# Substitutions in a minibinder against an AtaL-like protein

The target is an AtaL-like protein from Actinomycetes, or possibly one domain of it. Its binding site combines the N-terminal strand with a neighboring helical surface.

Target sequence: MIMFTHTVPIGLFADESSPNLLDQLWTSLVHKAENPVGYVPAITEAKVVERYSDGFLREILVRDELRYRERVTLVPRERVVFDQLDDPLHSLITNELGQGADGGFTYTLCVTLSPAGLARTQQDPGFLVASDTIFYDTARASANTLRLTALMFQAA

Starting minibinder, 66 residues: YEVDLSDYLIIISRDPKDPDKVLIKVIDQKGKSLTYRHPLSEFSSQVVIDDTKRVATGDDEGAVKN

Predicted starting complex, target first:
């Protein structure tokens, strides 16, 4: 089983001047999970099609071409888990909030390859590097958006 | 030097000290883990397990055995 795991700093720290920062970051992460359009450039449409006590089913359109259903599970103030129902190459995606040793908030993107995704790595030597680059860039972009969103709320 | 990757849990991340390096943690069926550090430019499925790239990490600090 192959997992890509990218932890990047958000650039914000828990302190007395920002007592609700974790809750703000969590709210933003849930909002992104419900509507990733504008956060993930490749996603061109998104819709929550059914809601559950611990999450929802969403349908996304990637590059105006590919429709995917995702079973989204919310673990409050910790992580959002996306079970991929229709993705041939990826079985699981996780977005996680954490804190580093210095007390700074972190964002972690984890992507797990499906059995077909694993087979693709053995057929195409460049697939691992291309995937790693995309997920690392995605993690950095997501962390930056979370930081800027939190700074905008503080300035209000 | 190629290995059937289906027998392992493989965790791919970036070296926090150098984003041009990839860290590859390979965990076998017995839970033994080894970590490899590859230049991003040389990284592929054919070189995931390469003893010339093995490094000591916190998870396998006492387990480096080459």
């Amino acid at each position: 089983m192959i997992m890509f795991t990218h932890t990047v700093p958000i650039g914000l720290f828990a302190d007395e001047s920002s007592p609700n920062l974790l809750d703000q970051l969590w709210t933003s992460l849930v909002h992104k999970a419900e509507n990733p359009v504008g956060y993930v450039p490749a996603i061109t449409e998104a819709k929550v099609v059914e809601r559950y006590s611990d999450g929802f089913l969403r349908e996304i359109l990637v590059r105006d071409e590919l429709r995917y259903r995702e079973r989204v599970t919310l673990v409050p103030r910790e992580r959002v888990v996306f079970d991929q129902l229709d993705d041939p190459l990826h079985s699981l995606i996780t977005n996680e909030l954490g804190q580093g040793a210095d007390g700074g908030f972190t964002y972690t993107l984890c992507v797990t390859l499906s059995p077909a995704g694993l087979a693709r790595t053995q057929q195409d030597p460049g697939f691992l590097v291309a995937s790693d680059t995309i997920f690392y860039d995605t993690a950095r972009a997501s962390a930056n958006t979370l930081r800027l969103t939190a700074l905008m709320f503080q300035a209000a | 030097y190629e290995v059937d990757l289906s027998d392992y849990l493989i965790i791919i991340s970036r070296d926090p000290k150098d984003p041009d390096k990839v860290l590859i943690k390979v965990i076998d069926q017995k839970g033994k883990s080894l970590t490899y550090r590859h230049p991003l430019s040389e990284f592929s499925s054919q070189v995931v397990i390469d003893d010339t790239k093995r490094v000591a990490t916190g998870d396998d600090e006492g387990a480096v055995k080459n």

All structures here are computed models, and the binding outcomes are predictions drawn from them, not measurements.

Initially, the binder's first strand pairs with the target's through backbone hydrogen bonds to target Met1, Met3 and Thr5. Each step modifies the working design, the best so far, and is compared with it.

## Step 1: Y1L+K30E+L34N

Binder Tyr1 and Lys30 lie in loops and Leu34 in the third strand, none in steady contact with the target. The variant is predicted to be a better binder and becomes the working design. The new residues make no lasting contact either, while the pose shifts and binder Leu5 leaves target Leu118. These contacts do not explain the gain.

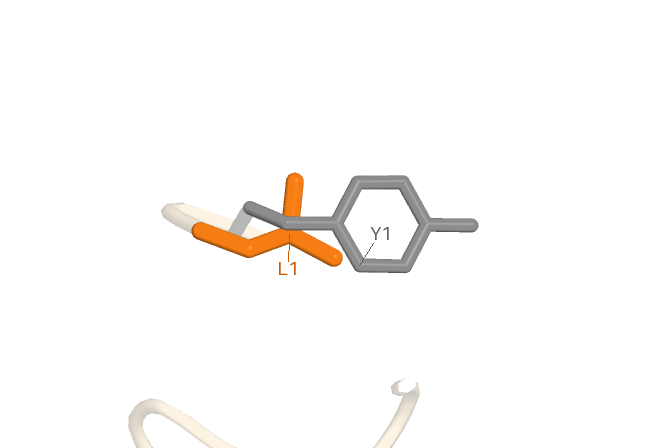
Y1L, with the old side chain gray and the new one orange; target residues, blue in close-ups, are too distant to appear. Throughout, dashed lines are the polar contacts of just the one model drawn; a bond that most other predictions lack is treated as absent in the text.

## Step 2: D20N+D51Y+D59S

Binder Asp20 and Asp59, in loops, and Asp51, in the first helix, have no stable target partners. Predicted binding strength is far higher, and all three substitutions are kept. Their side chains still lack partners, but the pose moves again: binder Leu5 regains target Leu118 and forms a backbone hydrogen bond with target Met1, while binder Ile12 meets target Ile2. The benefit may therefore be indirect.

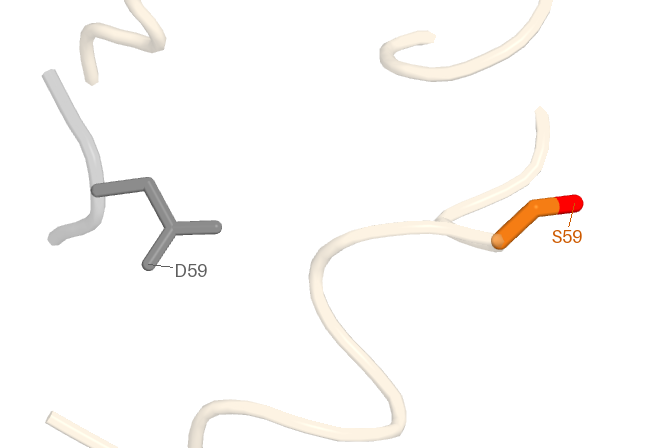
D59S, with the old binder laid onto the new pose and no target residue near enough to draw.

## Step 3: S6A+S13A+R14Q

Binder Ser6 grazes target Met1 and Leu118, and binder Ser13 grazes target Thr5 and His6. Arg14, on the binder's first strand, forms a salt bridge with target Asp132 and rests against target Tyr136. Modeled binding deteriorates sharply. Neutral glutamine keeps the tyrosine contact but loses the salt bridge, a plausible cause.

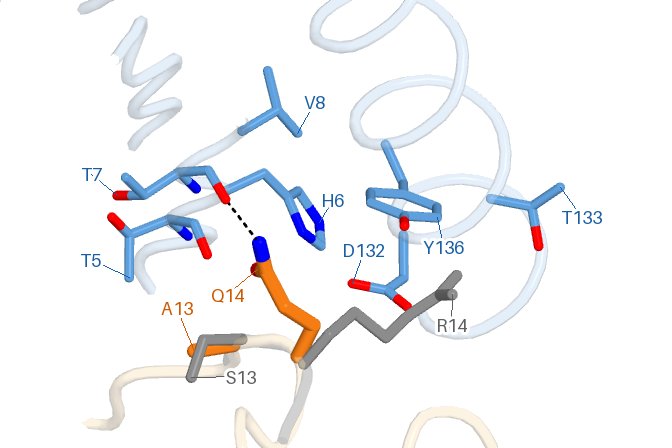
R14Q and S13A near target Thr5, His6, Asp132 and Tyr136.

## Step 4: L9S+I12M+R14K

Arg14 changes with two binder strand neighbors: Leu9, against target Met1 and Met3, and Ile12, against target Ile2, Phe4 and Leu128. The variant is expected to bind much less readily. Serine gives up most of the methionine packing, and binder Met12 loses target Ile2. Lysine retains the salt bridge, so positive charge alone does not rescue this combination.

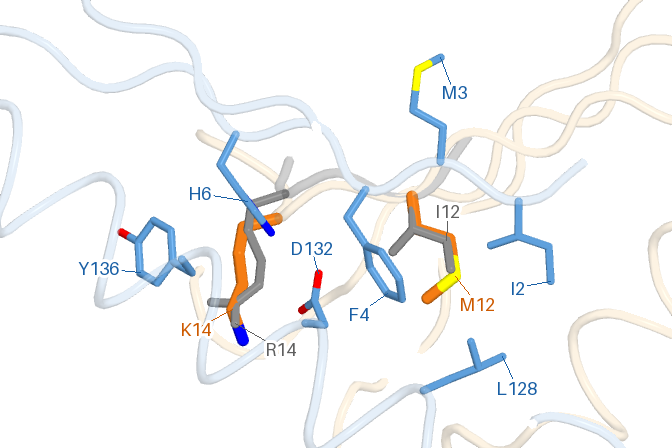
I12M and R14K near target Ile2, Phe4, Asp132 and Tyr136.

## Step 5: R14H+F43A

Here binder Arg14 changes with Phe43, a loop residue lying on target Leu128 and Val129. The computed verdict is strongly unfavorable. Histidine offers target Asp132 a hydrogen bond in place of the salt bridge, and alanine hardly reaches target Val129. Either loss could contribute.

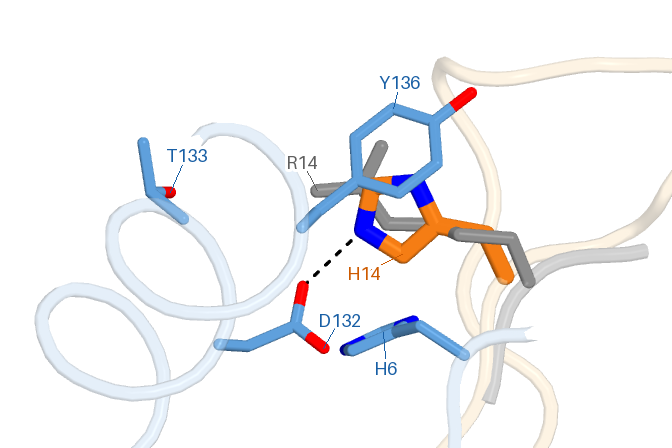
R14H near target His6, Asp132 and Tyr136.

## Step 6: I12V+R14F+S44K

Binder Ile12 and Arg14 are replaced along with loop residue Ser44, which skims target Pro125. The prediction is a far worse binder. No reliable pose emerges, so contacts cannot explain the result, although phenylalanine cannot form a salt bridge.

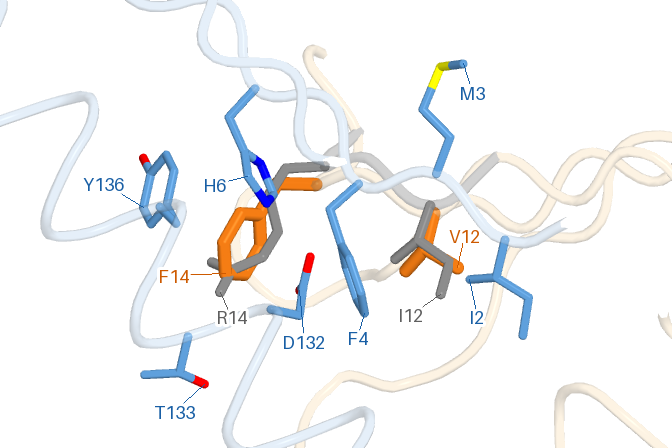
I12V and R14F with target Phe4, Asp132 and Tyr136.

## Step 7: I12V+R14M

The same two strand positions change, leaving binder Ser44 alone. Computed binding strength is far lower. Valine keeps the backbone pairing and target Phe4 but loses target Ile2 and Leu128. Methionine still lies against target Tyr136, suggesting that this packing cannot replace arginine's charged interaction.

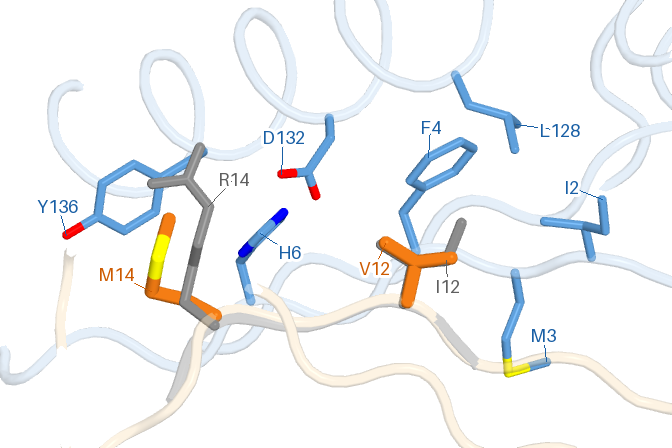
I12V and R14M near target Phe4, Leu128, Asp132 and Tyr136.

## Step 8: Y8G+L40A+F43V

Binder Tyr8 pairs with the backbone of target Met1, loop residue Leu40 brushes target Asp132, and binder Phe43 covers target Leu128 and Val129. Predicted binding remains comparable, and the working design stands. Glycine preserves the backbone bond, which needs no side chain, and valine still reaches target Leu128, perhaps enough hydrophobic contact here.

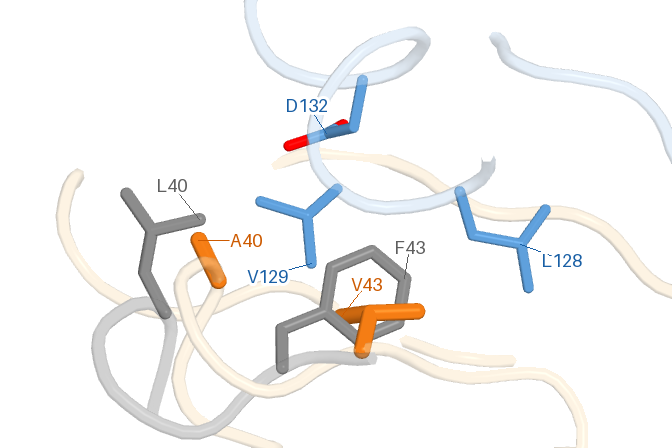
F43V and L40A near target Leu128, Val129 and Asp132.

## Step 9: Y8I+R14Y+V22N

Binder Tyr8 and Arg14 change with Val22, a second-strand residue without steady target contact. The modeled variant binds much less readily. Isoleucine keeps the backbone bond, but binder Tyr14 makes only glancing contacts. Binder Asn22 gains a hydrogen bond to target Asp132, apparently too little to offset the lost salt bridge and packing.

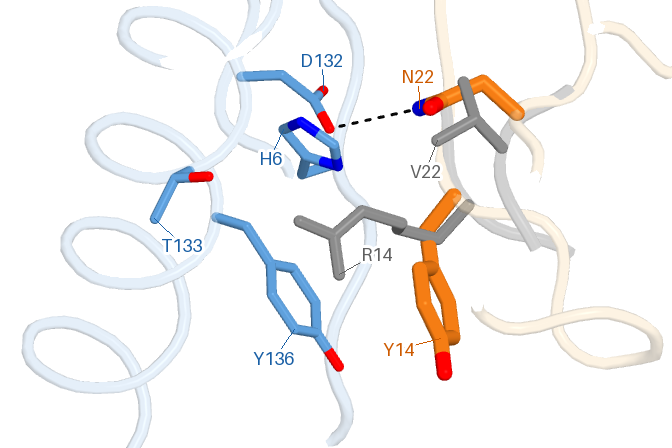
R14Y and V22N near target His6, Asp132 and Tyr136.

## Step 10: L9P+I10L+I12M

Binder Ile10, between Leu9 and Ile12 on the pairing strand, contacts target Ile2 and bonds to the backbone of target Met1 and Met3. With all three replaced, the predicted verdict is unfavorable. Positions 10 and 12 keep their backbone bonds, but proline loses the methionine packing and binder Tyr8 loses its bond to target Met1. Proline suits strands poorly and may fray this end.

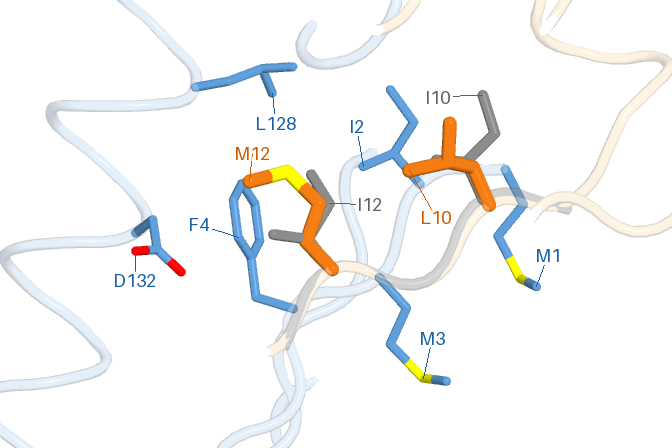
I12M and I10L near target Ile2, Phe4, Leu128 and Asp132.

## Step 11: I12S+S45N

Binder Ile12 sits against target Ile2, Phe4 and Leu128. Ser45, in the binder's first helix, hydrogen-bonds to the target backbone at Thr121, Asp124, Pro125 and Leu128. The result is predicted to be a better binder and becomes the working design.

Binder Ser12 sheds the hydrophobic packing yet keeps its backbone bonds to target Met3 and Thr5. Binder Asn45 hydrogen-bonds to target Thr121 and packs against it and target Gln122, while binder Leu40 settles against target Asp132. The longer amide may suit that polar patch, though neither substitution is tested alone.

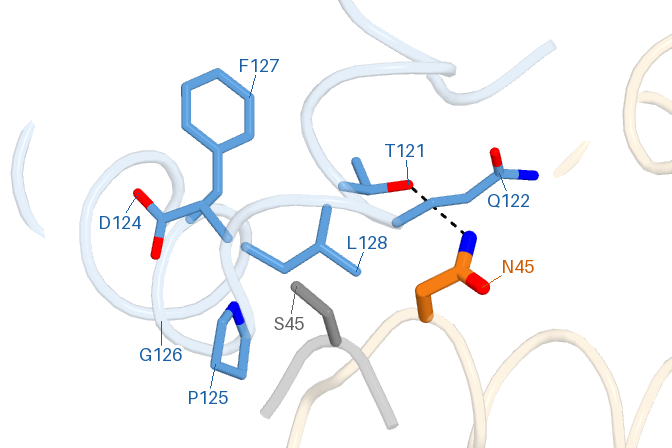
S45N near target Thr121, Gln122, Pro125 and Leu128.

## Step 12: S6Y+L9W

Binder Ser6 lies loosely beside target Met1 and Leu118, and binder Leu9 contacts target Met1 and Met3. The variant is expected to bind as before and is not kept. Tyrosine packs against target Met1, while tryptophan holds both methionines and adds target Thr112. Extra contact brings no apparent advantage.

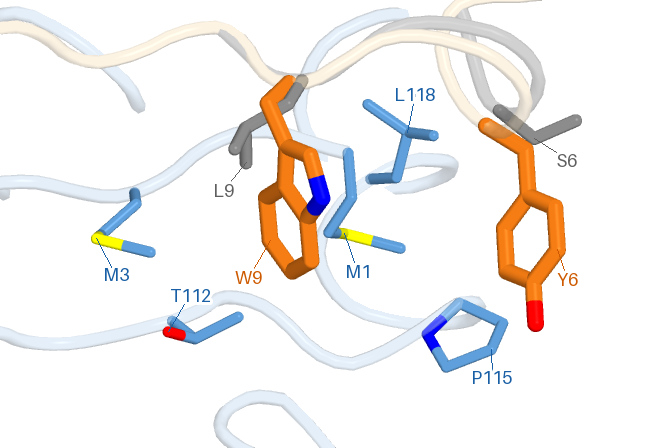
L9W and S6Y near target Met1, Met3, Thr112 and Leu118.

## Step 13: Y8H+I10W+R14L

Binder Tyr8 and Ile10 pair with the target strand, and binder Arg14 bridges to target Asp132. Predicted binding strength falls far below that of the working design. The binder cannot be placed reliably, so charge loss and crowding by tryptophan remain guesses.

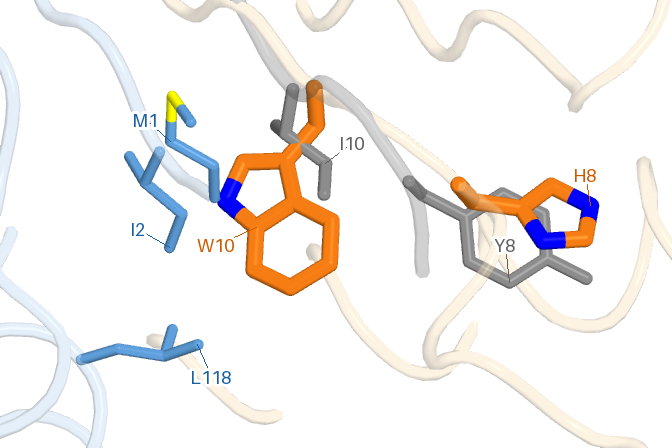
I10W and Y8H, laid onto the earlier design's pose, with target Met1, Ile2 and Leu118.

## Step 14: R14Y+P19M+V48Y

Besides Arg14, this step replaces binder loop residue Pro19 and helix residue Val48, which lightly touch target Tyr136 and Leu128, respectively. Computed binding deteriorates greatly. The pose is too uncertain to interpret, though the outcome matches earlier losses of the arginine.

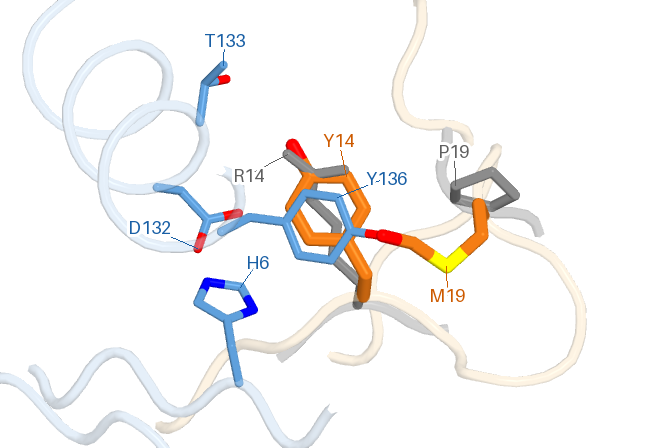
R14Y and P19M with target His6, Asp132 and Tyr136.

## Step 15: P19L+F43Y

Binder Pro19 grazes target Tyr136, and binder Phe43 now rests on target Leu128 and Asp132. The predicted verdict is neutral, so the working design stays. Leucine packs against target Tyr136, while tyrosine keeps target Leu128 but loses Asp132. The changes may offset each other or matter little.

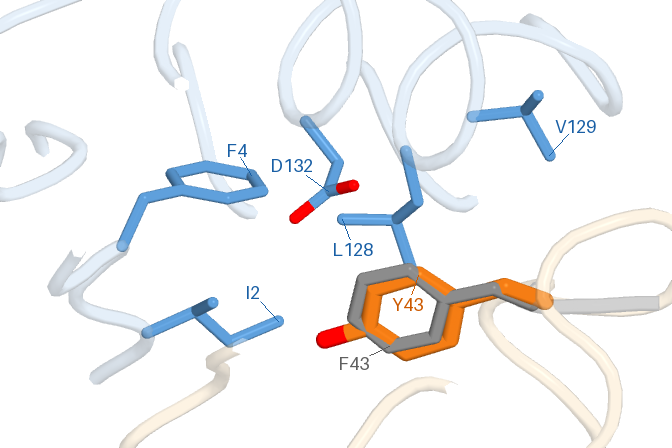
F43Y near target Leu128, Val129 and Asp132.

## Step 16: L40D+S44N

Binder Leu40 leans on target Asp132, and binder Ser44 skims target Pro125 and Leu128. The prediction is a worse binder. Asparagine remains peripheral, but the new aspartate puts negative charge beside target Asp132, making repulsion the likely cause.

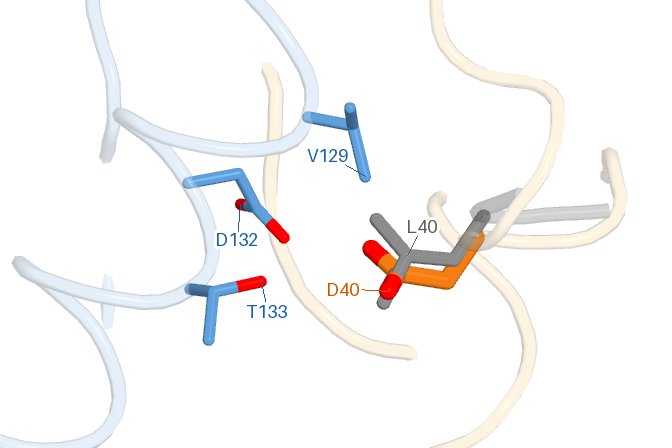
L40D near target Val129, Asp132 and Thr133.

## Step 17: L9F+L40F

Both binder leucines become aromatic, one against target Met1 and Met3, the other against target Asp132. Modeled binding strength is lower. Both rings retain those contacts, and binder Phe40 adds target Val129. Binder Asn45, however, loses target Gln122 and moves its hydrogen bond to the backbone of target Thr121. Added bulk may disturb the fit, but the contacts give no clear explanation.

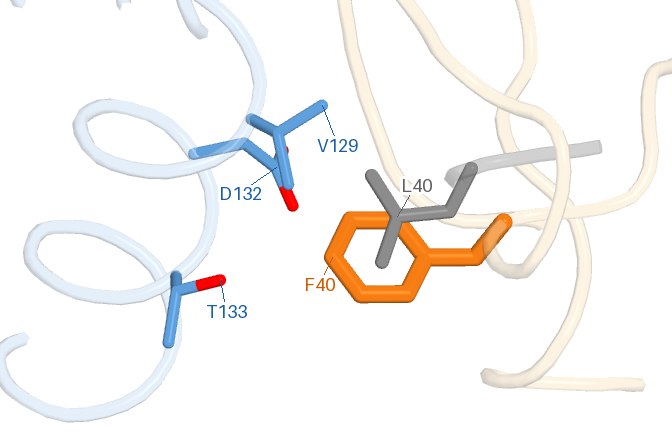
L40F near target Val129, Asp132 and Thr133.

## Step 18: S12N+R14F+S44I

Binder Ser12 pairs with target Met3 and Thr5, binder Arg14 engages target Asp132 and Tyr136, and binder Ser44 sits at the interface edge. Predicted binding deteriorates severely. Without a dependable pose the cause is uncertain, although losing arginine is again a suspect.

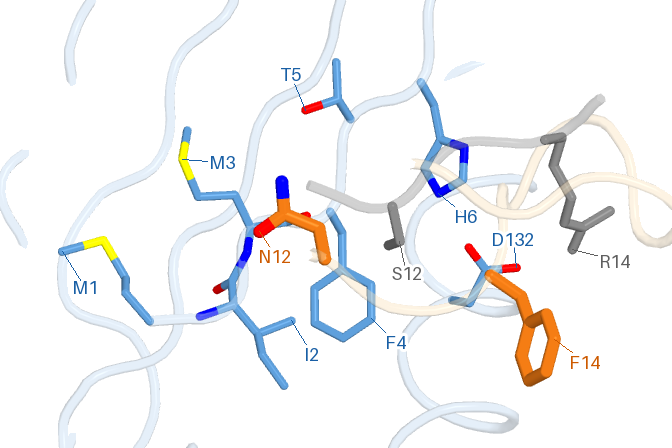
S12N and R14F, laid onto the earlier design's pose, with target Met3, Thr5 and Asp132.

## The resulting design

The best design comes from step 11 and carries Y1L+I12S+D20N+K30E+L34N+S45N+D51Y+D59S. It is predicted to bind far better than the start, with a confidently modeled interface.

Final sequence: LEVDLSDYLIISSRDPKDPNKVLIKVIDQEGKSNTYRHPLSEFSNQVVIDYTKRVATGSDEGAVKN

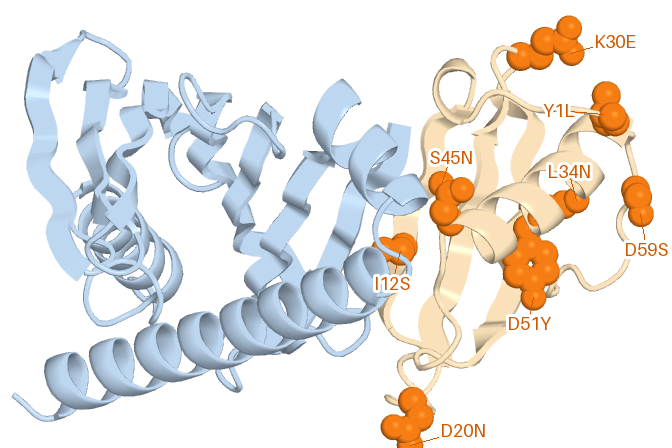
The final complex, with the target pale blue, the binder pale orange and side chains that differ from the start as orange spheres.

## What this target wants from a binder

The predictions favor backbone pairing with target Met1, Met3 and Thr5, supplied by binder positions 5, 8, 10 and 12. Small side chains can serve at 8 and 12, while hydrophobic Leu5, Leu9, Ile10 and Ile11 cover the target's N-terminal residues and Leu118.

They most consistently favor binder Arg14, facing target Asp132 and Tyr136. Every variant replacing it, even with lysine, fares far worse, although each also carries other substitutions.

Against the target helices, the favored binder has leucine at 40, a hydrophobic side chain at 43 reaching target Leu128, and asparagine at 45, introduced together with Ser12. The predictions discourage negative charge at 40, and combinations with serine or proline at 9 or phenylalanine at both 9 and 40. Positions outside the interface also deserve attention, since the largest predicted gain comes from substitutions with no steady target contact.